# Minibinder designs against an Oceanithermus DUF559 domain

The target is a DUF559 domain-containing protein from Oceanithermus, and the binder is a 77-residue minibinder.

Target sequence: MPVPYRKDLVTLARKLRKNPTEPEKKLWFACLRRLKQLKGVKVYRQRPMLDYIVDFELRDAKIVVEIDGDSHYLEEASRTKDAQRDAALAEYGYKVVRFTNEQVMKEAEWVCEVIYRLITERLSV

Starting binder sequence: QEEEREQRRAEAEAEALISEVPRRLERLPGQGYDSPFYTAAFQIGMDLADARDPREKLRLAREGAEILRAILRELDQ

This is the structural model for those sequences.
Amino acid sequence: MPVPYRKDLVTLARKLRKNPTEPEKKLWFACLRRLKQLKGVKVYRQRPMLDYIVDFELRDAKIVVEIDGDSHYLEEASRTKDAQRDAALAEYGYKVVRFTNEQVMKEAEWVCEVIYRLITERLSV
Amino acid sequence: QEEEREQRRAEAEAEALISEVPRRLERLPGQGYDSPFYTAAFQIGMDLADARDPREKLRLAREGAEILRAILRELDQ
């Protein structure tokens, strides 16, 4: 069952899908595009979920991956909003993992290892 | 049987070509992730991954492969 979402987010989500950031492209090519083949996990990008649009949804593992810019962490309102988003998604069994632009651009292999490990832990074969 | 083999081959070809573009760009000085070639490979890969209809997937794989081959020829010295 997909997570419900505000239908007015669809137009913005479509716009965001057409305008990928450099870190989004790098993480996609580094590992996310192959998750279906390697782990049986389909990846959705710029996905409306509840009142939010998430950067990546790994639906089969119930993971949301967010790539946040440096200014994101400088604002108190952003940290409060993150906590509210995480709690709302956790009600549906989703775990949110966040990485900075710098981590993705300079440490993509480590980022991918974290994501792979989390997928393995949550899917328990 | 022949149709299914052609579809799998076309998709595998497109996926291999999609992987090659960032590898070639990494070797070239002054090429970053904002390169239009990088963006084109990304868009082709996303469209192919999002397609659900097998006939649309095949068409996208073939059209994408043509574009990707042209990009790779441009990138090769």
């Amino acid at each position: 069952m997909p997570v419900p979402y505000r239908k007015d987010l669809v137009t913005l989500a479509r716009k965001l899908r057409k305008n990928p950031t450099e870190p989004e492209k790098k993480l996609w090519f580094a590992c996310l595009r192959r998750l279906k083949q390697l782990k049986g996990v389909k990846v959705y990008r710029q996905r409306p979920m509840l009142d939010y649009i998430v950067d990546f949804e790994l639906r089969d593992a119930k993971i949301v991956v967010e790539i946040d810019g440096d200014s994101h962490y400088l604002e108190e309102a952003s940290r409060t909003k993150d906590a509210q988003r995480d709690a709302a998604l956790a009600e549906y069994g989703y775990k949110v993992v966040r990485f900075t632009n710098e981590q993705v651009m300079k440490e993509a292999e480590w980022v991918c290892e974290v994501i792979y490990r989390l997928i393995t832990e949550r899917l328990s074969v | 049987q022949e149709e299914e083999r052609e579809q799998r081959r076309a998709e595998a070809e497109a996926e291999a070509l999609i992987s090659e573009v960032p590898r070639r760009l990494e070797r070239l000085p002054g090429q970053g992730y904002d390169s239009p070639f990088y963006t084109a490979a990304f868009q082709i890969g996303m469209d192919l991954a999002d397609a659900r209809d097998p006939r649309e997937k095949l068409r996208l794989a073939r059209e994408g492969a043509e574009i990707l081959r042209a990009i790779l020829r441009e990138l090769d010295q």

Every structure here is a model, and every verdict on binding comes from a score computed on a predicted interface, not from a measurement.

## Tyr33 to Trp with Asp34 to Thr

This design changes two neighboring loop residues of the binder, Tyr33 to Trp and Asp34 to Thr, and computed binding goes down. In the starting design, Tyr33 packs against the target's Glu22, Lys26 and Met105, and its backbone hydrogen-bonds to Lys25. Asp34 sits against Glu22, an uncomfortable pairing of two negative charges. The model gives no dependable placement for Trp33 or Thr34, so the contacts do not explain the drop. The starting design remains the current lead.

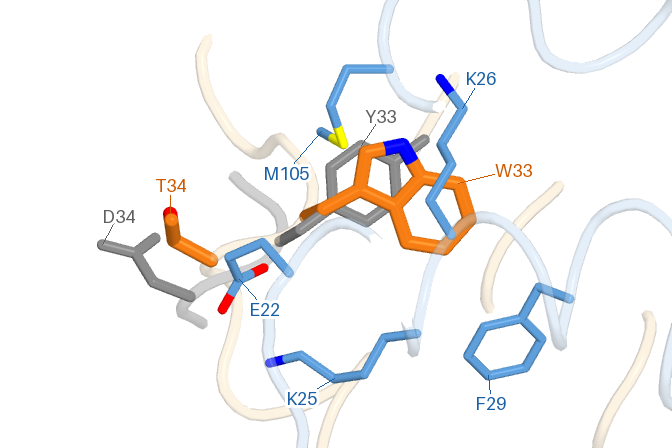
Trp33 and Thr34 (orange) over the original Tyr33 and Asp34 (gray), with target residues Glu22, Lys25, Lys26, Phe29 and Met105 in blue. The close-ups each come from a single predicted structure, whose polar contacts are dashed; only those that persist from model to model count as bonds in the text.

## Ala49 to Glu with Arg52 to Asp

Here Ala49, late in the binder's second helix, becomes Glu, and Arg52, in the loop after it, becomes Asp. The pair is predicted to be beneficial. Ala49 only grazes the target's Lys42, whereas Glu49 packs against Lys36 and forms a salt bridge with it. Position 52 has no lasting target contact before or after. Both mutations make the binder more acidic beside a lysine-bearing surface, which probably helps, though their shares cannot be separated. This design becomes the current lead.

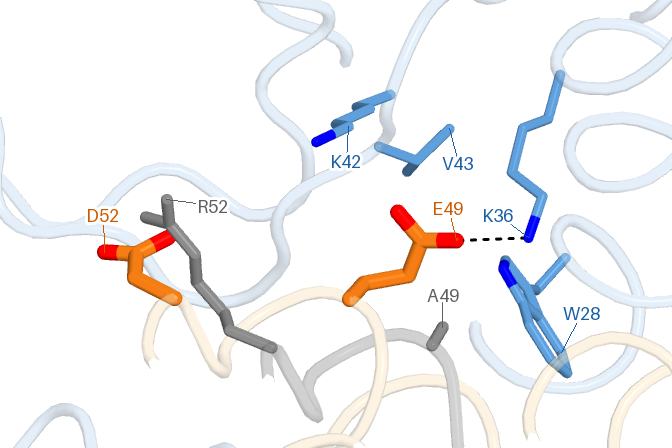
Ala49 to Glu and Arg52 to Asp, with target residues Trp28, Lys36, Lys42 and Val43.

## Phe42 to Leu

The mutation replaces Phe42, in the middle of helix 2, with Leu; computed binding goes down. In the current lead, Phe42 packs against the target's Pro20, Lys25, Trp28, Phe29 and Arg45. In the new model the binder moves to a different pose, and Leu42 makes only slight contact with Arg45. Leu is smaller and has no aromatic ring, so it may anchor this site less firmly. The mutation is not carried forward.

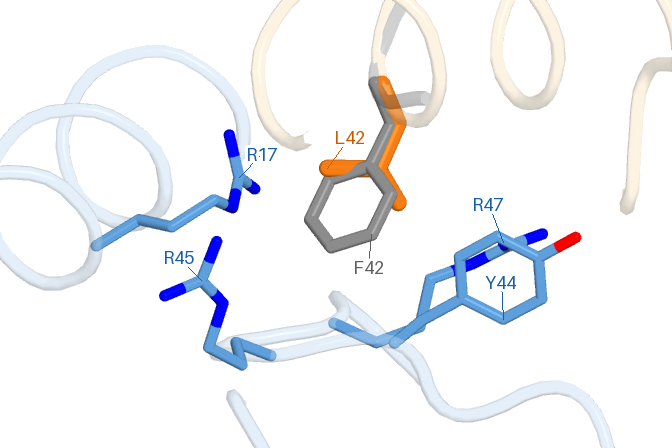
Phe42 to Leu, with the old binder laid onto the new pose, near target residues Arg17, Tyr44, Arg45 and Arg47.

## Glu15 to Asp with Ser19 to Asp

Two positions on helix 1 change together, Glu15 to Asp and Ser19 to Asp, and computed binding goes up. Beforehand, Glu15 forms a salt bridge with the target's Lys36 and a backbone hydrogen bond to Arg33, while Ser19 hydrogen-bonds to Arg33. Afterwards, both aspartates form salt bridges with Arg33. The binder's Glu49 loses its contacts with Lys36 in the same model. Two negative charges around one arginine plausibly outweigh that loss, but the gain belongs to the pair. The current lead now carries both mutations.

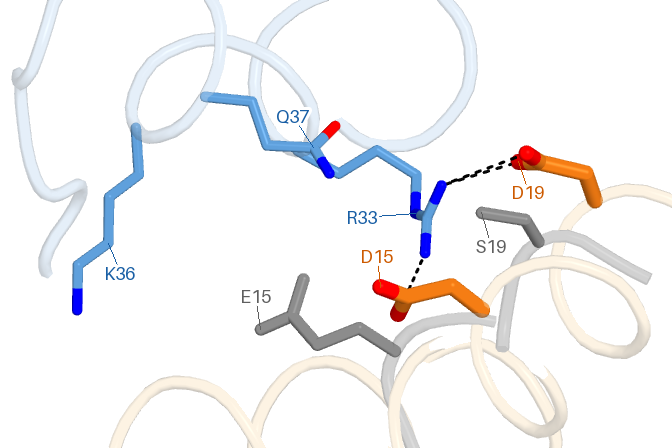
Glu15 to Asp and Ser19 to Asp, with target residues Arg33, Lys36 and Gln37.

## Ile18 to Tyr with Ala41 to Leu

This design enlarges two side chains, Ile18 to Tyr on helix 1 and Ala41 to Leu on helix 2. Together they are predicted to be deleterious. Ile18 packs against the target's Trp28, Phe29 and Arg33; Tyr18 keeps the packing on Phe29 and gains a hydrogen bond to Trp28. Leu41 still packs on Phe29, as Ala41 does. Elsewhere, the salt bridge from Asp15 to Arg33 disappears, as does Met46's packing on Trp28. The added bulk may crowd the neighboring contacts, although the model cannot say which mutation is responsible. The current lead stays as it is.

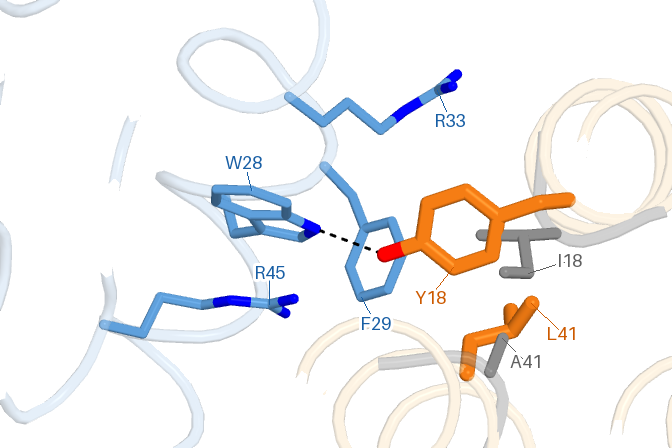
Ile18 to Tyr and Ala41 to Leu, with the old binder laid onto the new pose, near target residues Trp28, Phe29, Arg33 and Arg45.

## Tyr33 to Asn

Loop residue Tyr33 becomes Asn, and the mutation is predicted to be neutral. Tyr33 packs against the target's Glu22, Lys26 and Met105 and hydrogen-bonds to Lys25 through its backbone. Asn33 retains only the packing on Glu22. On contacts alone one would expect a cost, and the model does not show why there is none. With nothing gained, the current lead keeps Tyr33.

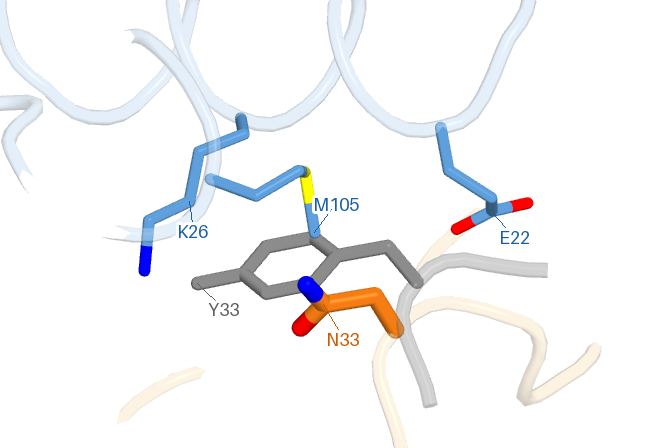
Tyr33 to Asn, with target residues Glu22, Lys26 and Met105.

## Asp15 to Ala with Phe42 to Asn

Asp15 on helix 1 becomes Ala and Phe42 on helix 2 becomes Asn; computed binding falls sharply. The first mutation removes the acid that forms a salt bridge with the target's Arg33. The second puts a small polar side chain where an aromatic one packs among Pro20, Lys25, Trp28, Phe29 and Arg45. Neither new residue has a dependable modelled position. Losing a charge and a large nonpolar group together is a likely reason, but the damage cannot be divided between them. The current lead is unchanged.

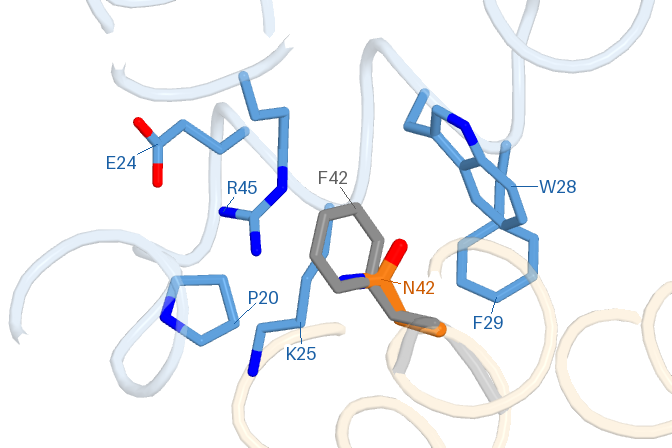
Phe42 to Asn, with the variant laid onto the earlier design's pose, near target residues Pro20, Glu24, Lys25, Trp28, Phe29 and Arg45.

## Asp19 to Trp with Thr39 to Asp

This design swaps Asp19 on helix 1 for Trp and Thr39 on helix 2 for Asp, and the pair is predicted to be strongly deleterious. Asp19 forms a salt bridge with the target's Arg33, which the uncharged Trp cannot replace. Thr39 hydrogen-bonds to Lys25, where an acid might look like a good match. The model places neither new side chain reliably, so that match goes untested and the blame stays shared. Neither mutation is kept.

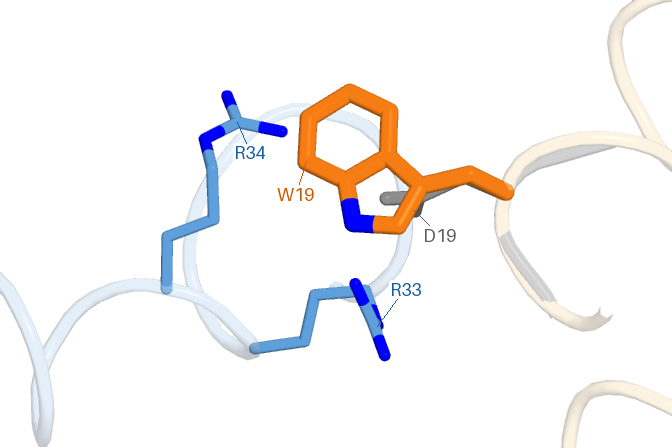
Asp19 to Trp, with the variant laid onto the earlier design's pose, near target residues Arg33 and Arg34.

## Phe42 to Gln with Glu49 to Ile

Two helix 2 residues change, Phe42 to Gln and Glu49 to Ile. Computed binding drops by a large margin. Phe42 packs against the target's Pro20, Lys25, Trp28, Phe29 and Arg45, and Glu49 at this stage hydrogen-bonds to Lys42 through its backbone. Neither replacement settles into a trustworthy pose. Gln is polar where the aromatic ring meets Trp28 and Phe29, a probable handicap, but the loss of the acid at 49 may contribute too. The current lead retains Phe42 and Glu49.

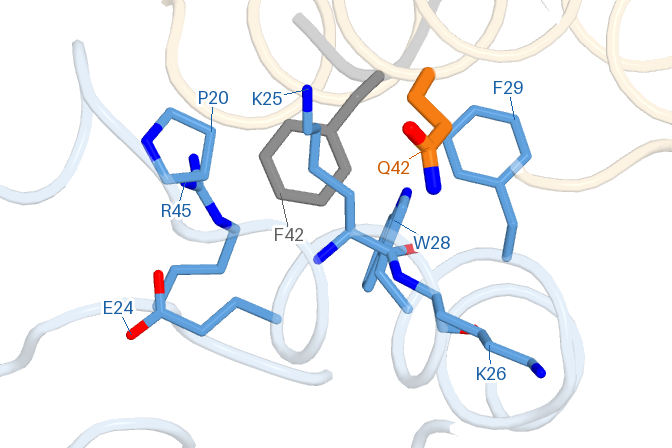
Phe42 to Gln, with target residues Pro20, Glu24, Lys25, Lys26, Trp28, Phe29 and Arg45.

## Asp19 to Ser with Asp52 to Arg

Asp19 goes back to Ser and Asp52 back to Arg, the residues of the starting design; computed binding goes down. Ser19 hydrogen-bonds to the target's Arg33 but cannot form the salt bridge that Asp19 makes. Asp52 lies only at the fringe of Lys42, and Arg52 finds no lasting contact. Asp15 does gain a backbone hydrogen bond to Arg33. Both mutations remove negative charge facing a basic surface, a plausible shared cause. The current lead keeps both aspartates.

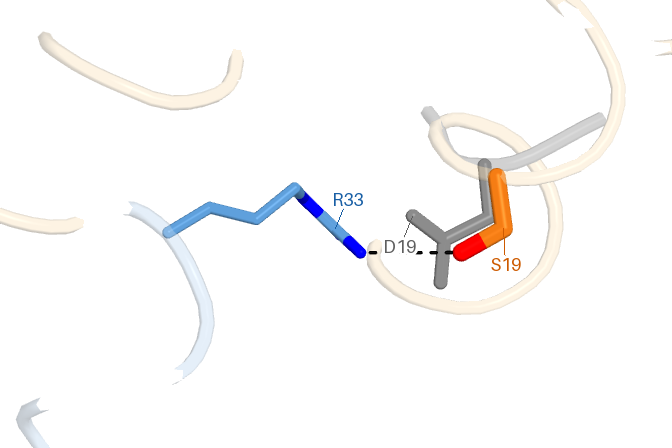
Asp19 to Ser, with target residue Arg33.

## Met46 to Thr

Met46, on helix 2, becomes Thr, and the mutation is predicted to be beneficial. Met46 packs against the target's Trp28 and Arg45. Thr46 preserves both contacts and adds a hydrogen bond to Arg45. Tyr33 also gains packing on Lys25, and Phe42 on Glu24. A small side chain with a polar group seems to suit a spot shared by an aromatic residue and an arginine. As the only mutation in this design, it takes the credit, and it joins the current lead.

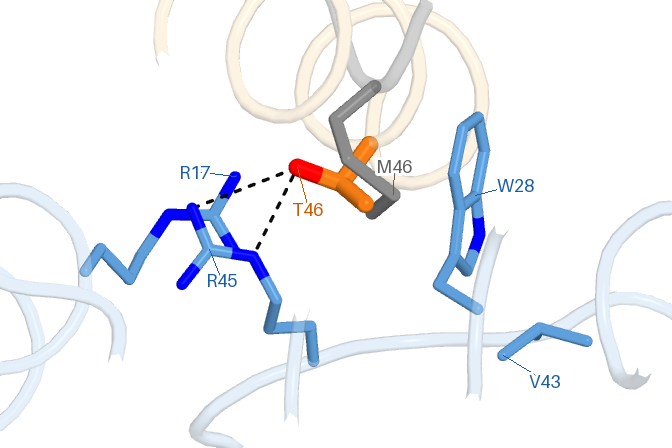
Met46 to Thr, with target residues Arg17, Trp28, Val43 and Arg45.

## Thr39 to Glu with Ala51 to Tyr

The changes are Thr39 to Glu on helix 2 and Ala51 to Tyr in the following loop, and computed binding falls steeply. Thr39 packs on the target's Pro20 and hydrogen-bonds to Lys25. Glu39 forms a salt bridge with Lys25 but gives up Pro20. Ala51 grazes Lys42, while Tyr51 has no steady contact; Glu49 also loses its backbone hydrogen bond to Lys42. These modest losses do not account for so large a fall. The current lead is retained.

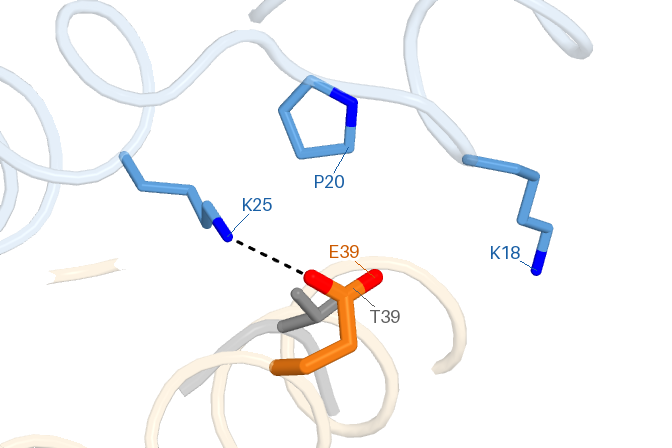
Thr39 to Glu, with target residues Lys18, Pro20 and Lys25.

## Ser35 to Asn with Gln43 to Ile

Ser35 in the loop becomes Asn and Gln43 on helix 2 becomes Ile; computed binding goes up. Ser35 has only a marginal contact with the target's Lys25, and Asn35 has none that lasts. Gln43's side chain hydrogen-bonds to the backbone of Arg17 and Lys18, whereas Ile43 packs against Lys18 and Pro20. Tyr33 gains packing on Phe29 and Phe42 on Phe56, while Ile18 loses Phe29. A nonpolar side chain beside Pro20 is a reasonable explanation, though the pair was not split. Both mutations enter the current lead.

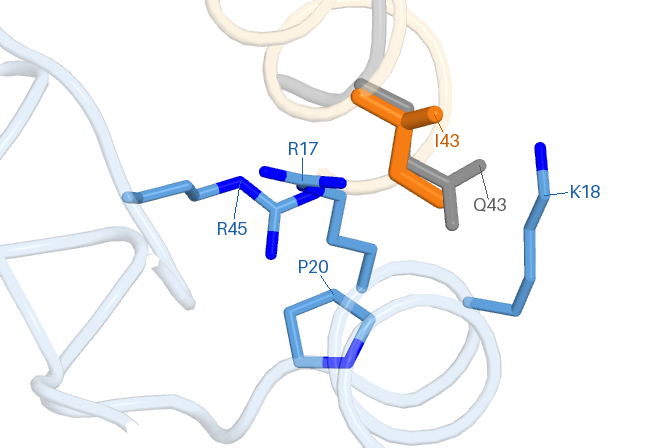
Gln43 to Ile, with target residues Arg17, Lys18, Pro20 and Arg45.

## Gln7 to Ala with Thr46 to Gly

Gln7 on helix 1 becomes Ala and Thr46 on helix 2 becomes Gly, a pair predicted to be neutral. Position 7 has no lasting target contact either way. Gly46 loses the packing on the target's Trp28 and Arg45, keeping only a backbone hydrogen bond to Arg45. Phe42 loses Glu24 and Phe56, and Ile43 loses Pro20. In return, the binder's Asp47 and Asp50 form salt bridges with Arg45, which may offset those losses. The current lead keeps Gln7 and Thr46.

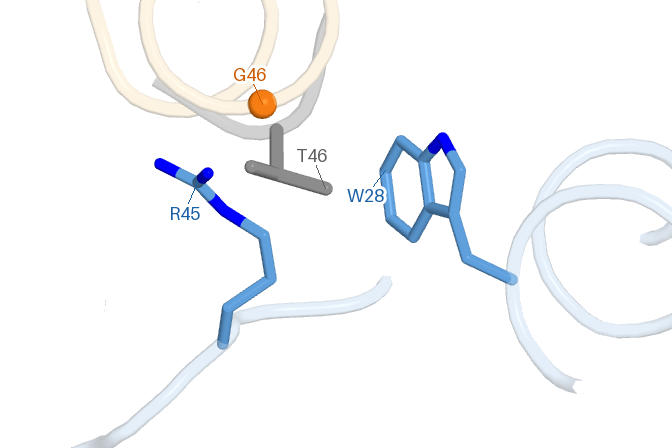
Thr46 to Gly, with target residues Trp28 and Arg45.

## Thr46 to Tyr with Ala51 to Glu

This design places Tyr at position 46 and Glu at position 51, in place of Thr and Ala. Computed binding goes down by a wide margin. Tyr46 still packs on the target's Trp28 and Arg45, and its side chain hydrogen-bonds to the backbone of Arg45. Glu51 makes no lasting contact. Farther away, Asp15 loses its backbone hydrogen bond to Arg33, and Tyr33 and Ala41 lose Phe29. Tyr's size may disturb the surrounding fit, but Glu51 cannot be ruled out as a cause. The current lead does not change.

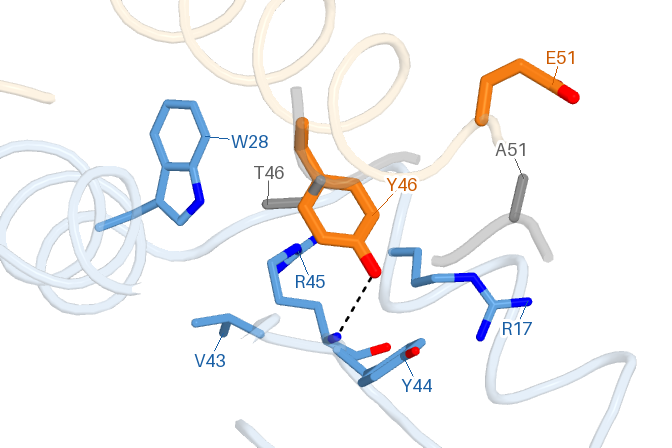
Thr46 to Tyr and Ala51 to Glu, with target residues Arg17, Trp28, Val43, Tyr44 and Arg45.

## Asp50 to Lys

Asp50, near the end of helix 2, becomes Lys, and the mutation is predicted to be strongly deleterious. Asp50 forms salt bridges with the target's Arg17 and Arg47 and packs on Tyr44. With Lys50 the binder shifts, and the new residue packs on Arg14 and Gln46 instead. Asp15 loses its contacts with Arg33. Placing a positive charge among arginines likely causes repulsion. The current lead keeps Asp50.

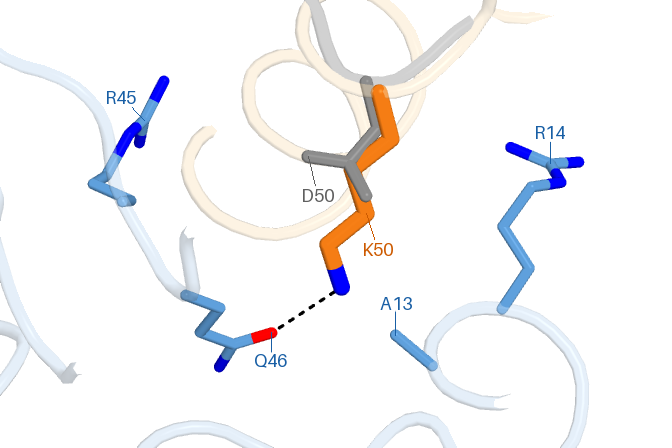
Asp50 to Lys, with the old binder laid onto the new pose, near target residues Ala13, Arg14, Arg45 and Gln46.

## Phe42 to Leu with Asp50 to Leu

Both Phe42 and Asp50 on helix 2 become Leu, and computed binding stays about level. Leu42 loses the target's Glu24 and Phe56 but still packs on Pro20, Lys25, Trp28, Phe29 and Arg45. Leu50 gives up the salt bridges to Arg17 and Arg47, yet packs on Arg17 and Tyr44. Nonpolar packing may compensate for the lost charge. The current lead is not replaced.

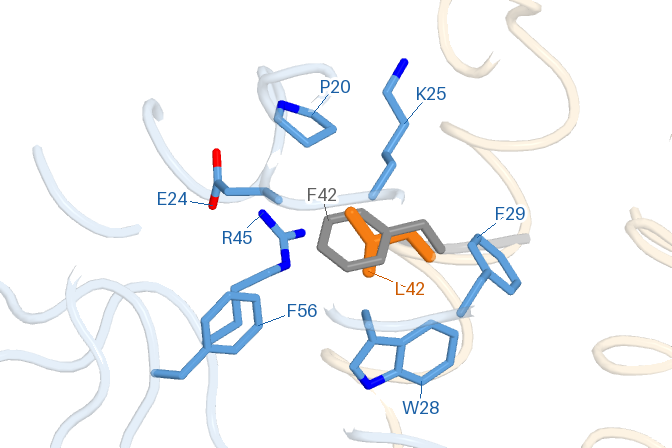
Phe42 to Leu, with target residues Pro20, Glu24, Lys25, Trp28, Phe29, Arg45 and Phe56.

## The best design

The best design overall is the one completed by Ser35 to Asn and Gln43 to Ile. It also carries Glu15 to Asp, Ser19 to Asp, Met46 to Thr, Ala49 to Glu and Arg52 to Asp. Its computed binding is far better than the starting design's, and its predicted interface is confident.

Final binder sequence: QEEEREQRRAEAEADALIDEVPRRLERLPGQGYDNPFYTAAFIIGTDLEDADDPREKLRLAREGAEILRAILRELDQ

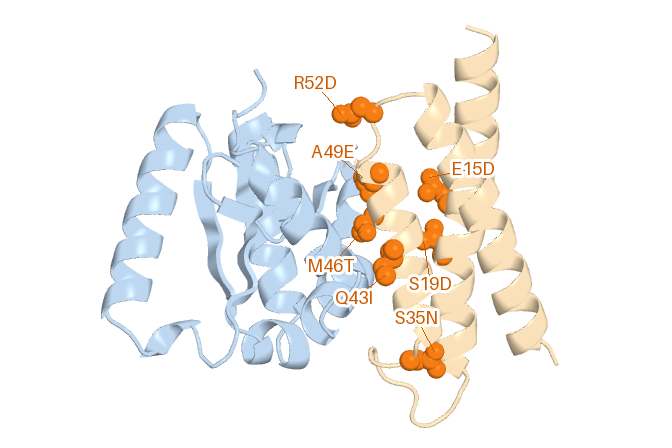
The whole final complex, target in pale blue and binder in pale orange, with side chains that differ from the start as orange spheres.

## What this target wants from a binder

The predictions favor a nonpolar center ringed by acids. Position 42 carries the center and favors Phe, which packs among Pro20, Trp28 and Phe29 of the target. Leu costs binding alone but is neutral alongside Leu50, while the designs with Asn or Gln fare far worse, each with a second mutation. Ile43 adds nonpolar contact at Pro20, though its benefit was seen only together with Asn35. Ile18 and Ala41 are best left alone, since enlarging both is unfavorable.

Around that center, acids suit the target's basic residues: Asp15 and Asp19 at Arg33, Glu49 at Lys36, and Asp50 at Arg17 and Arg47. Lys at 50 is the clearest thing to avoid; Leu there is tolerated in the one pair that tests it. The support for 15, 19, 49 and 52 comes entirely from paired mutations.

More acid is not always better. Both designs with an acid at position 39 do far worse, each with a partner mutation, so Thr is the safer choice near Lys25. Position 46 favors Thr, which reaches both Trp28 and Arg45; Gly appears neutral and Tyr unfavorable in their pairs. Position 33 is more forgiving, since Asn matches Tyr there, while Trp was tried only with Thr34, in a design that does worse.